# Reading a minibinder interface on a bacterial MaoC-like protein

The target, a bacterial MaoC-like domain-containing protein: MKKRYFEDLREGEQLICEPVAMTREAIIEFGRQFDPQPFHIDDGAAKASLFGGLVASSLHTLSACTRAVVEAQGNVAILSGVGMHAVKMFNPVRPGDILTVNARWTELRKSRSKPDRGFASILCKVVNQRNEPVIEYGYRYLVTCRNFS

The starting design, a 90-residue minibinder: SYAPLDGFIKIYSNVYEVDLEKHRAAARELYLETLRNAAEYRKASMREVKERVAEVMEKVAERHPDVSEEELRALRSLALSFIFFVRLNP

Predicted structure:
């Protein structure tokens, strides 16, 4: 796969993400390991909660969606992640939900101090199988420039 | 009740900024193929699912020459969503 540098990215260019399946087993496993709130791991506690049933950790949802985005990026000359921004949570994710990630390159900007790199964000808007919003977030990267001097 | 064909047509029309309703016949072929092979899709690895989807999408492209490359990418994503739906809702 041909390497893509900062100059090869286009504002608004879509990343083709595969759908994300949120299984019950994965939700419980992630919760137990990384976010052990009772409503992420125990059906009884979840049923008694404000959610009325098991829900995925928002950290799980972010991680699962980001995997789909990373797989869709292809061979981009990423130097590092810079950070996440503008995280908004809407509807909870439940066992059996299928998430659709609409991801686009945005905020493309050459570094002012280092001519060999630029900043590029991916803006992600995620819906479930009922077309209800789940999460929106941005993830910013440093990307190598092909031509610098 | 939820209708996956209508639901995913709407979602992927929005995501890809295309009108998949124009290609409902192709989308319906994909959904019916998923339903006819649901047991196999439930047992398959994701590698096997993707190989099968590539084969199915080649046939769809041949049968529907009016579908653009961008619309085929949207239909492929829609096909994967149908498969995930049957895997998670036996």
């Amino acid at each position: 796969m041909k390497k893509r540098y900062f100059e090869d990215l286009r504002e608004g260019e879509q990343l083709i993400c595969e759908p994300v399946a949120m299984t019950r087993e994965a939700i419980i496993e992630f919760g137990r390991q990384f976010d052990p709130q009772p409503f992420h791991i125990d059906d009884g506690a979840a049923k008694a909660s404000l959610f009325g049933g098991l829900v995925a950790s928002s950290l799980h949802t972010l991680s699962a969606c980001t995997r789909a985005v990373v797989e869709a990026q292809g061979n981009v000359a990423i130097l590092s992640g810079v950070g996440m921004h503008a995280v908004k949570m809407f509807n909870p994710v439940r066992p059996g939900d299928i998430l659709t990630v609409n991801a686009r390159w945005t905020e493309l900007r050459k570094s002012r101090s280092k001519p060999d790199r630029g900043f590029a964000s991916i803006l992600c808007k995620v819906v479930n199988q009922r077309n209800e919003p789940v999460i929106e977030y941005g993830y910013r990267y440093l990307v190598t420039c092909r031509n610098f001097s | 009740s939820y209708a996956p064909l209508d639901g995913f047509i709407k979602i992927y029309s929005n995501v890809y900024e295309v009108d998949l309703e124009k290609h409902r016949a192709a989308a319906r072929e994909l959904y019916l193929e998923t339903l006819r092979n649901a047991a196999e899709y439930r047992k398959a690895s994701m590698r096997e699912v993707k190989e099968r989807v590539a084969e199915v999408m080649e046939k769809v492209a041949e049968r529907h020459p009016d579908v653009s490359e961008e619309e085929l990418r949207a239909l492929r994503s829609l096909a994967l969503s149908f498969i995930f739906f049957v895997r998670l809702n036996p």

The site is built from strands and loops. One stretch of the target, from Q14 to T23, includes nonpolar I16, P19, V20 and A21 and acidic E18. Beside it lie target strands bearing I98, T100, N102 and basic R104, and a loop bearing Q129 and N131. The binder faces this surface mainly with helices 1 and 4.

All structures and changes in binding described here are computed, not measured. Each candidate is built on, and compared with, the best design so far, called the reference.

## Candidate 1

Q: Would F8->H with L88->I be a step backward for this binder?

A: Yes, predicted binding worsens, and the starting design remains the reference. In helix 1, F8 rests against target I98 and Q129, whereas the more polar histidine finds no stable partner. In helix 4, I88 keeps target G96 and I98 but loses A21. Reduced nonpolar coverage at either position could explain the decline.

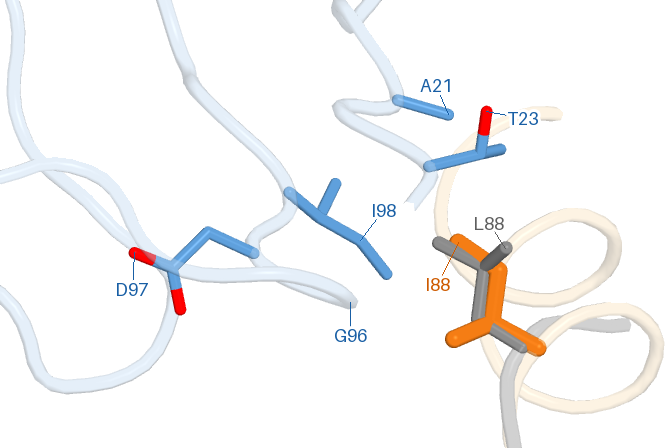
L88->I beside target A21, G96 and I98, with the old side chain gray, the new one orange and target residues blue. Each close-up shows one of several predicted models, with close polar atoms joined by dashes; the description keeps to bonds found in a majority of the models.

## Candidate 2

Q: What would you expect Y2->T and I11->F to do to the strength of binding?

A: Probably weaken it greatly, so neither is kept. In the reference, loop residue Y2 hydrogen-bonds to the backbone of target Q129, and I11 in helix 1 nestles among target T100, Q129 and N131. The variant cannot be placed reliably on the target, so crowding by the larger ring at 11 is only a guess.

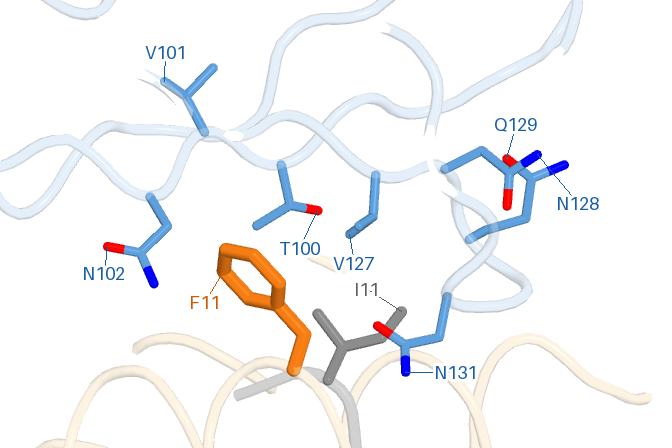
I11->F among target T100, V127, Q129 and N131.

## Candidate 3

Q: Does pairing S77->A with L80->A help or hurt?

A: It hurts badly in the prediction, and the reference stands. Both positions are in helix 4, where L80 lies against target E18 and P19, and S77 only grazes target I16, C17 and P19. No dependable bound arrangement emerges. Alanine may be too short to replace leucine's packing, though the two substitutions are not separated.

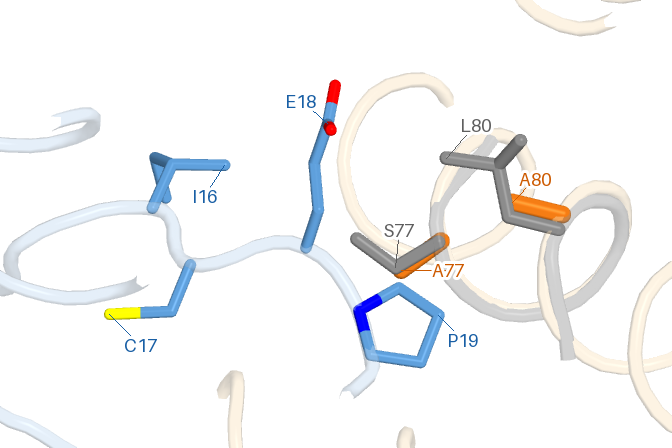
L80->A and S77->A near target I16, C17, E18 and P19, with the variant laid onto the reference pose.

## Candidate 4

Q: Does the variant with Y2->H, E70->R and F85->H hold the target more tightly?

A: Seemingly yes, by a large predicted margin, and it becomes the reference. In helix 4, E70 has no lasting contact, but the long arginine donates a hydrogen bond to target Q14. Binder Y16 and S77 also gain bonds to the backbone of target C17. These gains may outweigh the losses: H2 leaves target Q129, H85 retains little of the contact with target I98, and hydrogen bonds to target T100 and R104 disappear. No single substitution can take the credit.

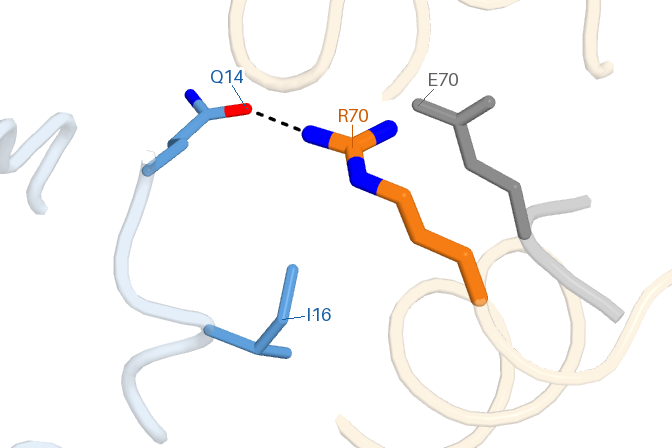
E70->R beside target Q14 and I16.

## Candidate 5

Q: Compare the E17->K variant with the reference: which binds more tightly?

A: The reference is predicted to, so E17 stays. This binder loop glutamate forms a salt bridge with target R104. Lysine shares the arginine's positive charge and hardly meets it, so the broken charge pair is the likely cause.

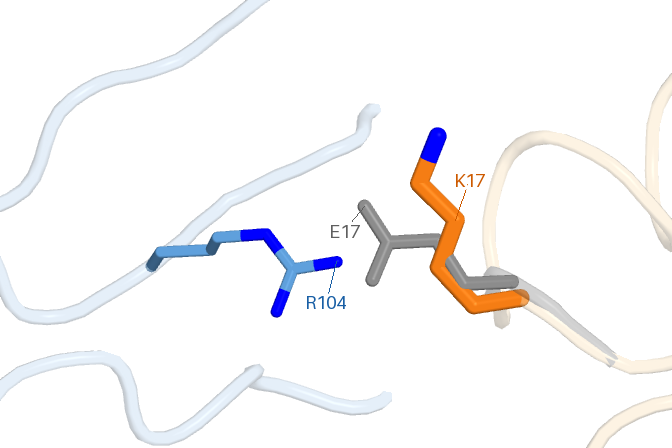
E17->K opposite target R104.

## Candidate 6

Q: Would E17->N with R76->I set this binder back?

A: Yes, computed binding worsens sharply, and both are dropped. Neutral asparagine gives up the salt bridge to target R104, while isoleucine in helix 4 gives up the one from R76 to target E18. Neither replacement makes a lasting contact, which suggests that these charged target residues are best met by opposite charges.

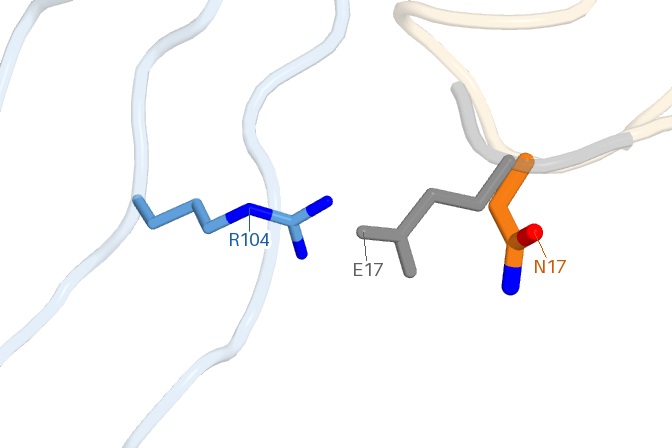
E17->N opposite target R104.

## Candidate 7

Q: What, if anything, would you expect Y16->I and L80->I to do to binding?

A: Probably nothing, so the reference is unchanged. In helix 1, Y16 leans on target Q14 and I16 and bonds to the C17 backbone. Its replacement instead touches target T100 and bonds to target Q14 through its own backbone. I80 covers target E18 and P19 as leucine does. Binder V15 and S81 add contacts, so gains and losses may cancel.

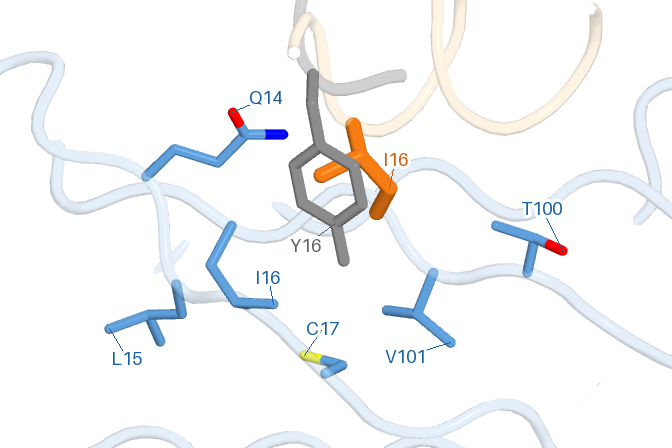
Y16->I near target Q14, I16, C17 and T100.

## Candidate 8

Q: Do Y12->W and V15->Y together help or hurt?

A: They hurt predicted binding severely and are discarded. Both enlarge helix 1 side chains. W12 adds target P19 to its T100 contact, and Y15 extends beyond valine's footprint to bond with the backbones of target L15, C17 and V101. However, binder Y16 and R70 lose hydrogen bonds, and binder R73 comes off target I16. The bulky rings may win their contacts by displacing their neighbours.

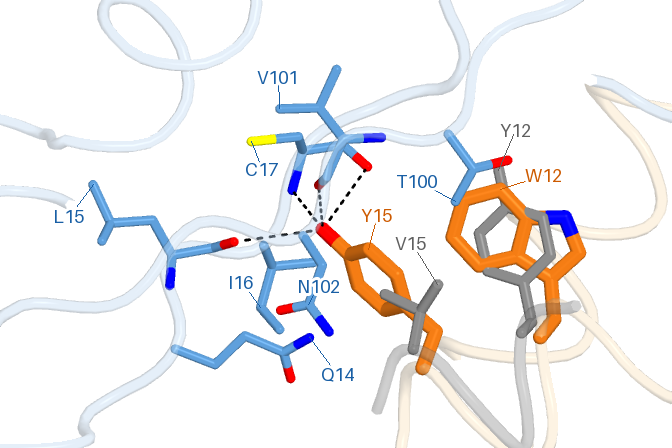
V15->Y and Y12->W near target Q14, I16, C17, T100 and N102.

## Candidate 9

Q: Does the variant with H2->Y and R73->I grip the target more tightly?

A: Yes, according to the prediction, and it is the new reference. The restored Y2 settles against target Q129. In helix 4, I73 contacts target I16 as arginine does, but is plausibly a better match for that nonpolar side chain. Binder Y12 regains its bond to target T100, while the bonds to target C17 lapse and binder R70 approaches the like-charged target R104. Either substitution could drive the net gain.

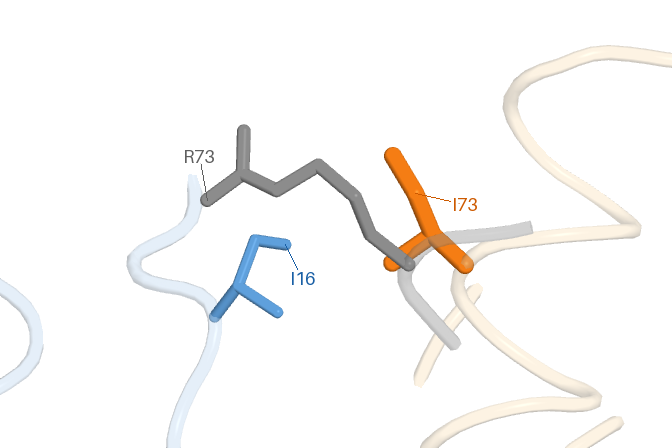
R73->I beside target I16.

## Candidate 10

Q: Which binds more tightly, the reference or a variant with I11->M, Y12->I and S77->M?

A: The reference, by a wide computed margin, so it stays. I12 lacks the hydroxyl that bonds to target T100 and scarcely reaches that residue. M11 trades target Q129 for V127, and M77 presses on target I16 and E18 where serine makes only glancing contacts. The lost tyrosine or the added bulk at 77 may be responsible, but the contacts do not settle it.

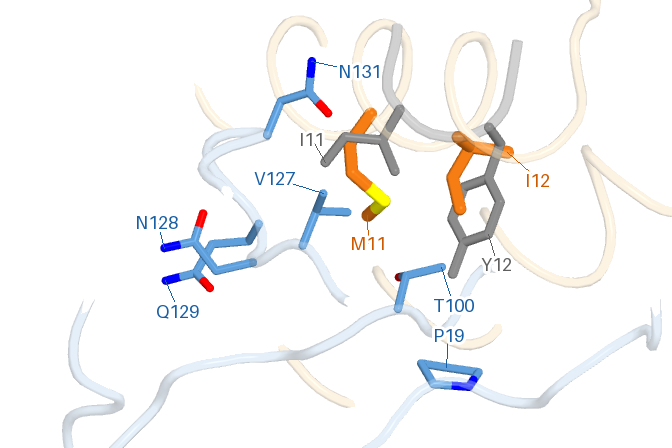
I11->M and Y12->I near target T100, V127, Q129 and N131.

## Candidate 11

Q: Would K50->N with F84->I be a step backward?

A: Yes, a large one in predicted binding, and neither carries forward. In helix 3, the shorter, uncharged N50 loses lysine's salt bridge to target E18. In helix 4, F84 spans target P19, V20, A21 and I98, while isoleucine reaches only P19 and I98. Both losses probably contribute.

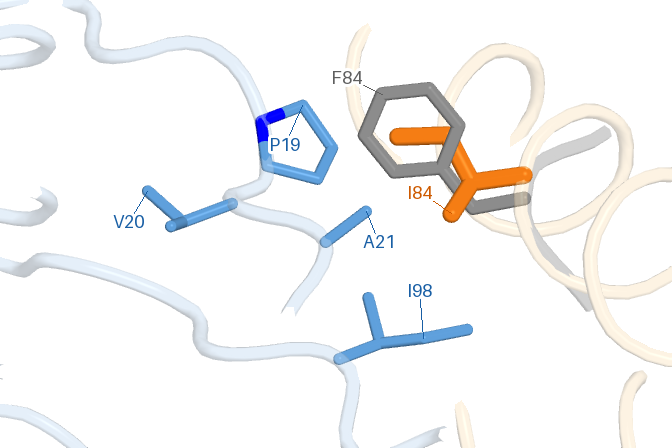
F84->I over target P19, V20, A21 and I98.

## Candidate 12

Q: How would you expect I11->L, K22->A and F84->Y to affect binding, if at all?

A: Probably very little, and the reference is retained. L11 keeps target T100 and exchanges Q129 and N131 for V127. Binder position 22, in helix 2, has no regular target partner either way. Y84 loses target V20 but still covers P19, A21 and I98. Keeping similar size and shape at 11 and 84 may explain the tolerance.

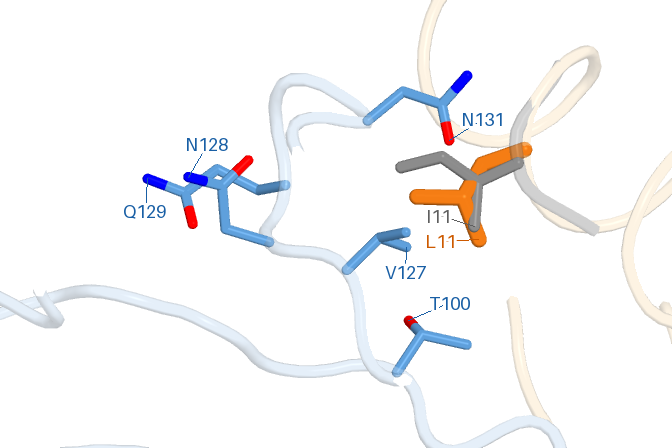
I11->L among target T100, V127, Q129 and N131.

## Candidate 13

Q: Does combining I11->V, I73->R and F84->D help or hurt?

A: It is predicted to hurt a great deal and is set aside. With no trustworthy bound structure, we must reason from the old contacts. Aspartate would put a charge on the nonpolar patch that F84 covers, a likely penalty. Valine also shortens the side chain facing target T100, and arginine returns a charge beside target I16.

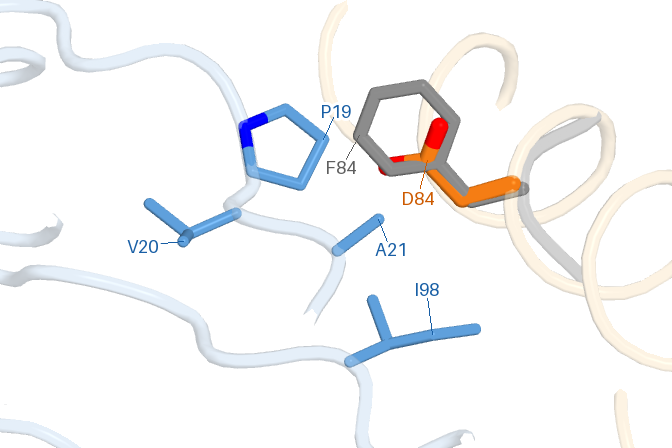
F84->D near target P19, V20, A21 and I98, with the variant laid onto the reference pose.

## Candidate 14

Q: Does the variant with K50->W and F84->V hold on more tightly?

A: Seemingly not; its modelled grip loosens drastically, and the reference stands. Its position on the target is uncertain. Tryptophan cannot replace the salt bridge to target E18, and valine is probably too small to span the patch beneath F84. This echoes candidate 11, again without separating the two positions.

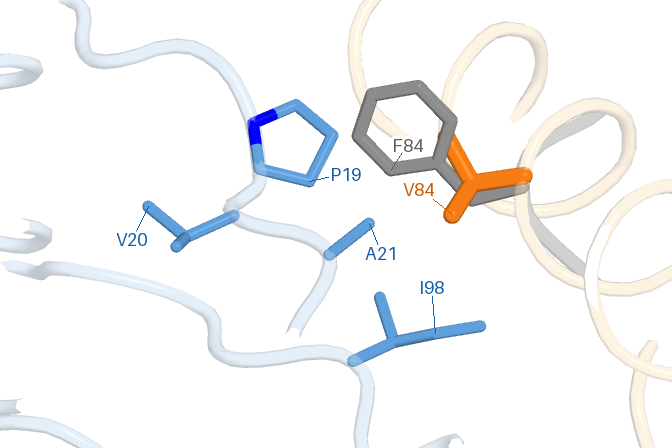
F84->V near target P19, V20, A21 and I98, with the variant superimposed on the reference pose.

## Candidate 15

Q: Compare the reference with a variant carrying F8->L, S81->Q and F84->Y: which binds more tightly?

A: The reference is expected to, by far, and keeps its place. L8 loses target I98 and only brushes Q129. In helix 4, Q81 lies against target I98, which serine hardly reaches. Y84 has the same partners as in candidate 12, where it is tolerated, so suspicion falls more on the missing ring at 8 or the larger polar residue at 81.

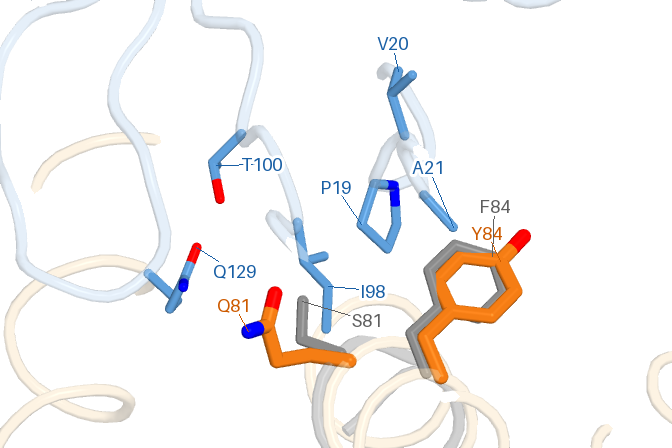
F84->Y and S81->Q near target P19, A21, I98 and T100.

## Candidate 16

Q: Would A74->I be a step backward for this binder?

A: No, it is a predicted step forward and becomes the reference. Alanine at this helix 4 position makes no sustained contact, whereas isoleucine joins binder I73 against target I16. Binder Y16 and S77 regain their bonds to the target C17 backbone, and binder R70 is no longer close to target R104, although Y2 leaves target Q129 and Y12 loses its bond to target T100. Fuller burial of target I16 is a plausible explanation.

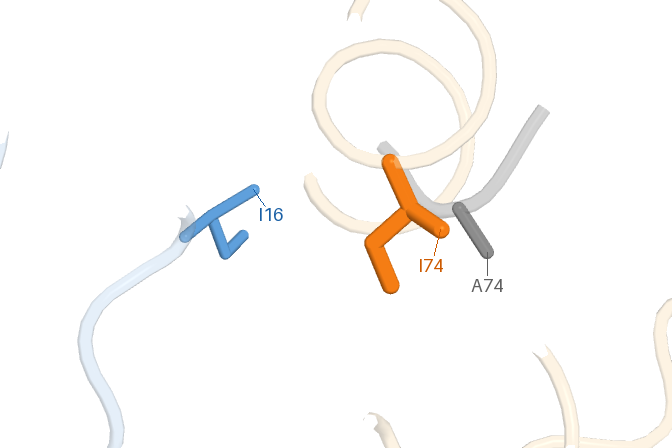
A74->I beside target I16.

## What this target wants

The best design overall is candidate 16: SYAPLDGFIKIYSNVYEVDLEKHRAAARELYLETLRNAAEYRKASMREVKERVAEVMEKVAERHPDVSERELIILRSLALSFIFHVRLNP

It differs from the start by E70->R, R73->I, A74->I and F85->H. It is predicted to bind far better, with a confidently modelled interface.

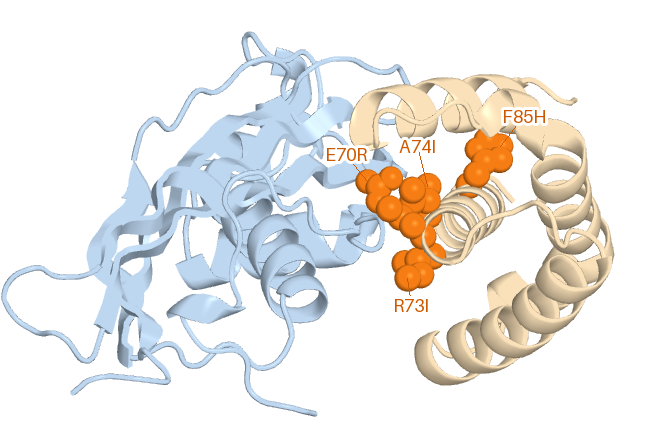
The whole final complex, with the target pale blue, the binder pale orange and side chains that differ from the start as orange spheres.

The predictions favor nonpolar coverage of two target patches. Around target I16, they favor isoleucines at binder 73 and 74, with the clearest evidence at 74. Across target P19, A21 and I98, they favor aromatic rings at binder 8 and 84, supported by aliphatic side chains at 80 and 88. Near target T100, the preferred designs have isoleucine or leucine at 11, tyrosine at 12 and compact valine at 15.

They also favor complementary polar partners: binder E17 for target R104, binder K50 and R76 for target E18, binder R70 for target Q14, and the hydroxyls of binder Y16 and S77 for the target C17 backbone.

They disfavor reversing the charge at 17, removing salt bridges, shrinking 80, making 84 small or charged, and adding bulk at 12, 15, 77 or 81. Most of these warnings come from combined substitutions, so each position's share remains an inference.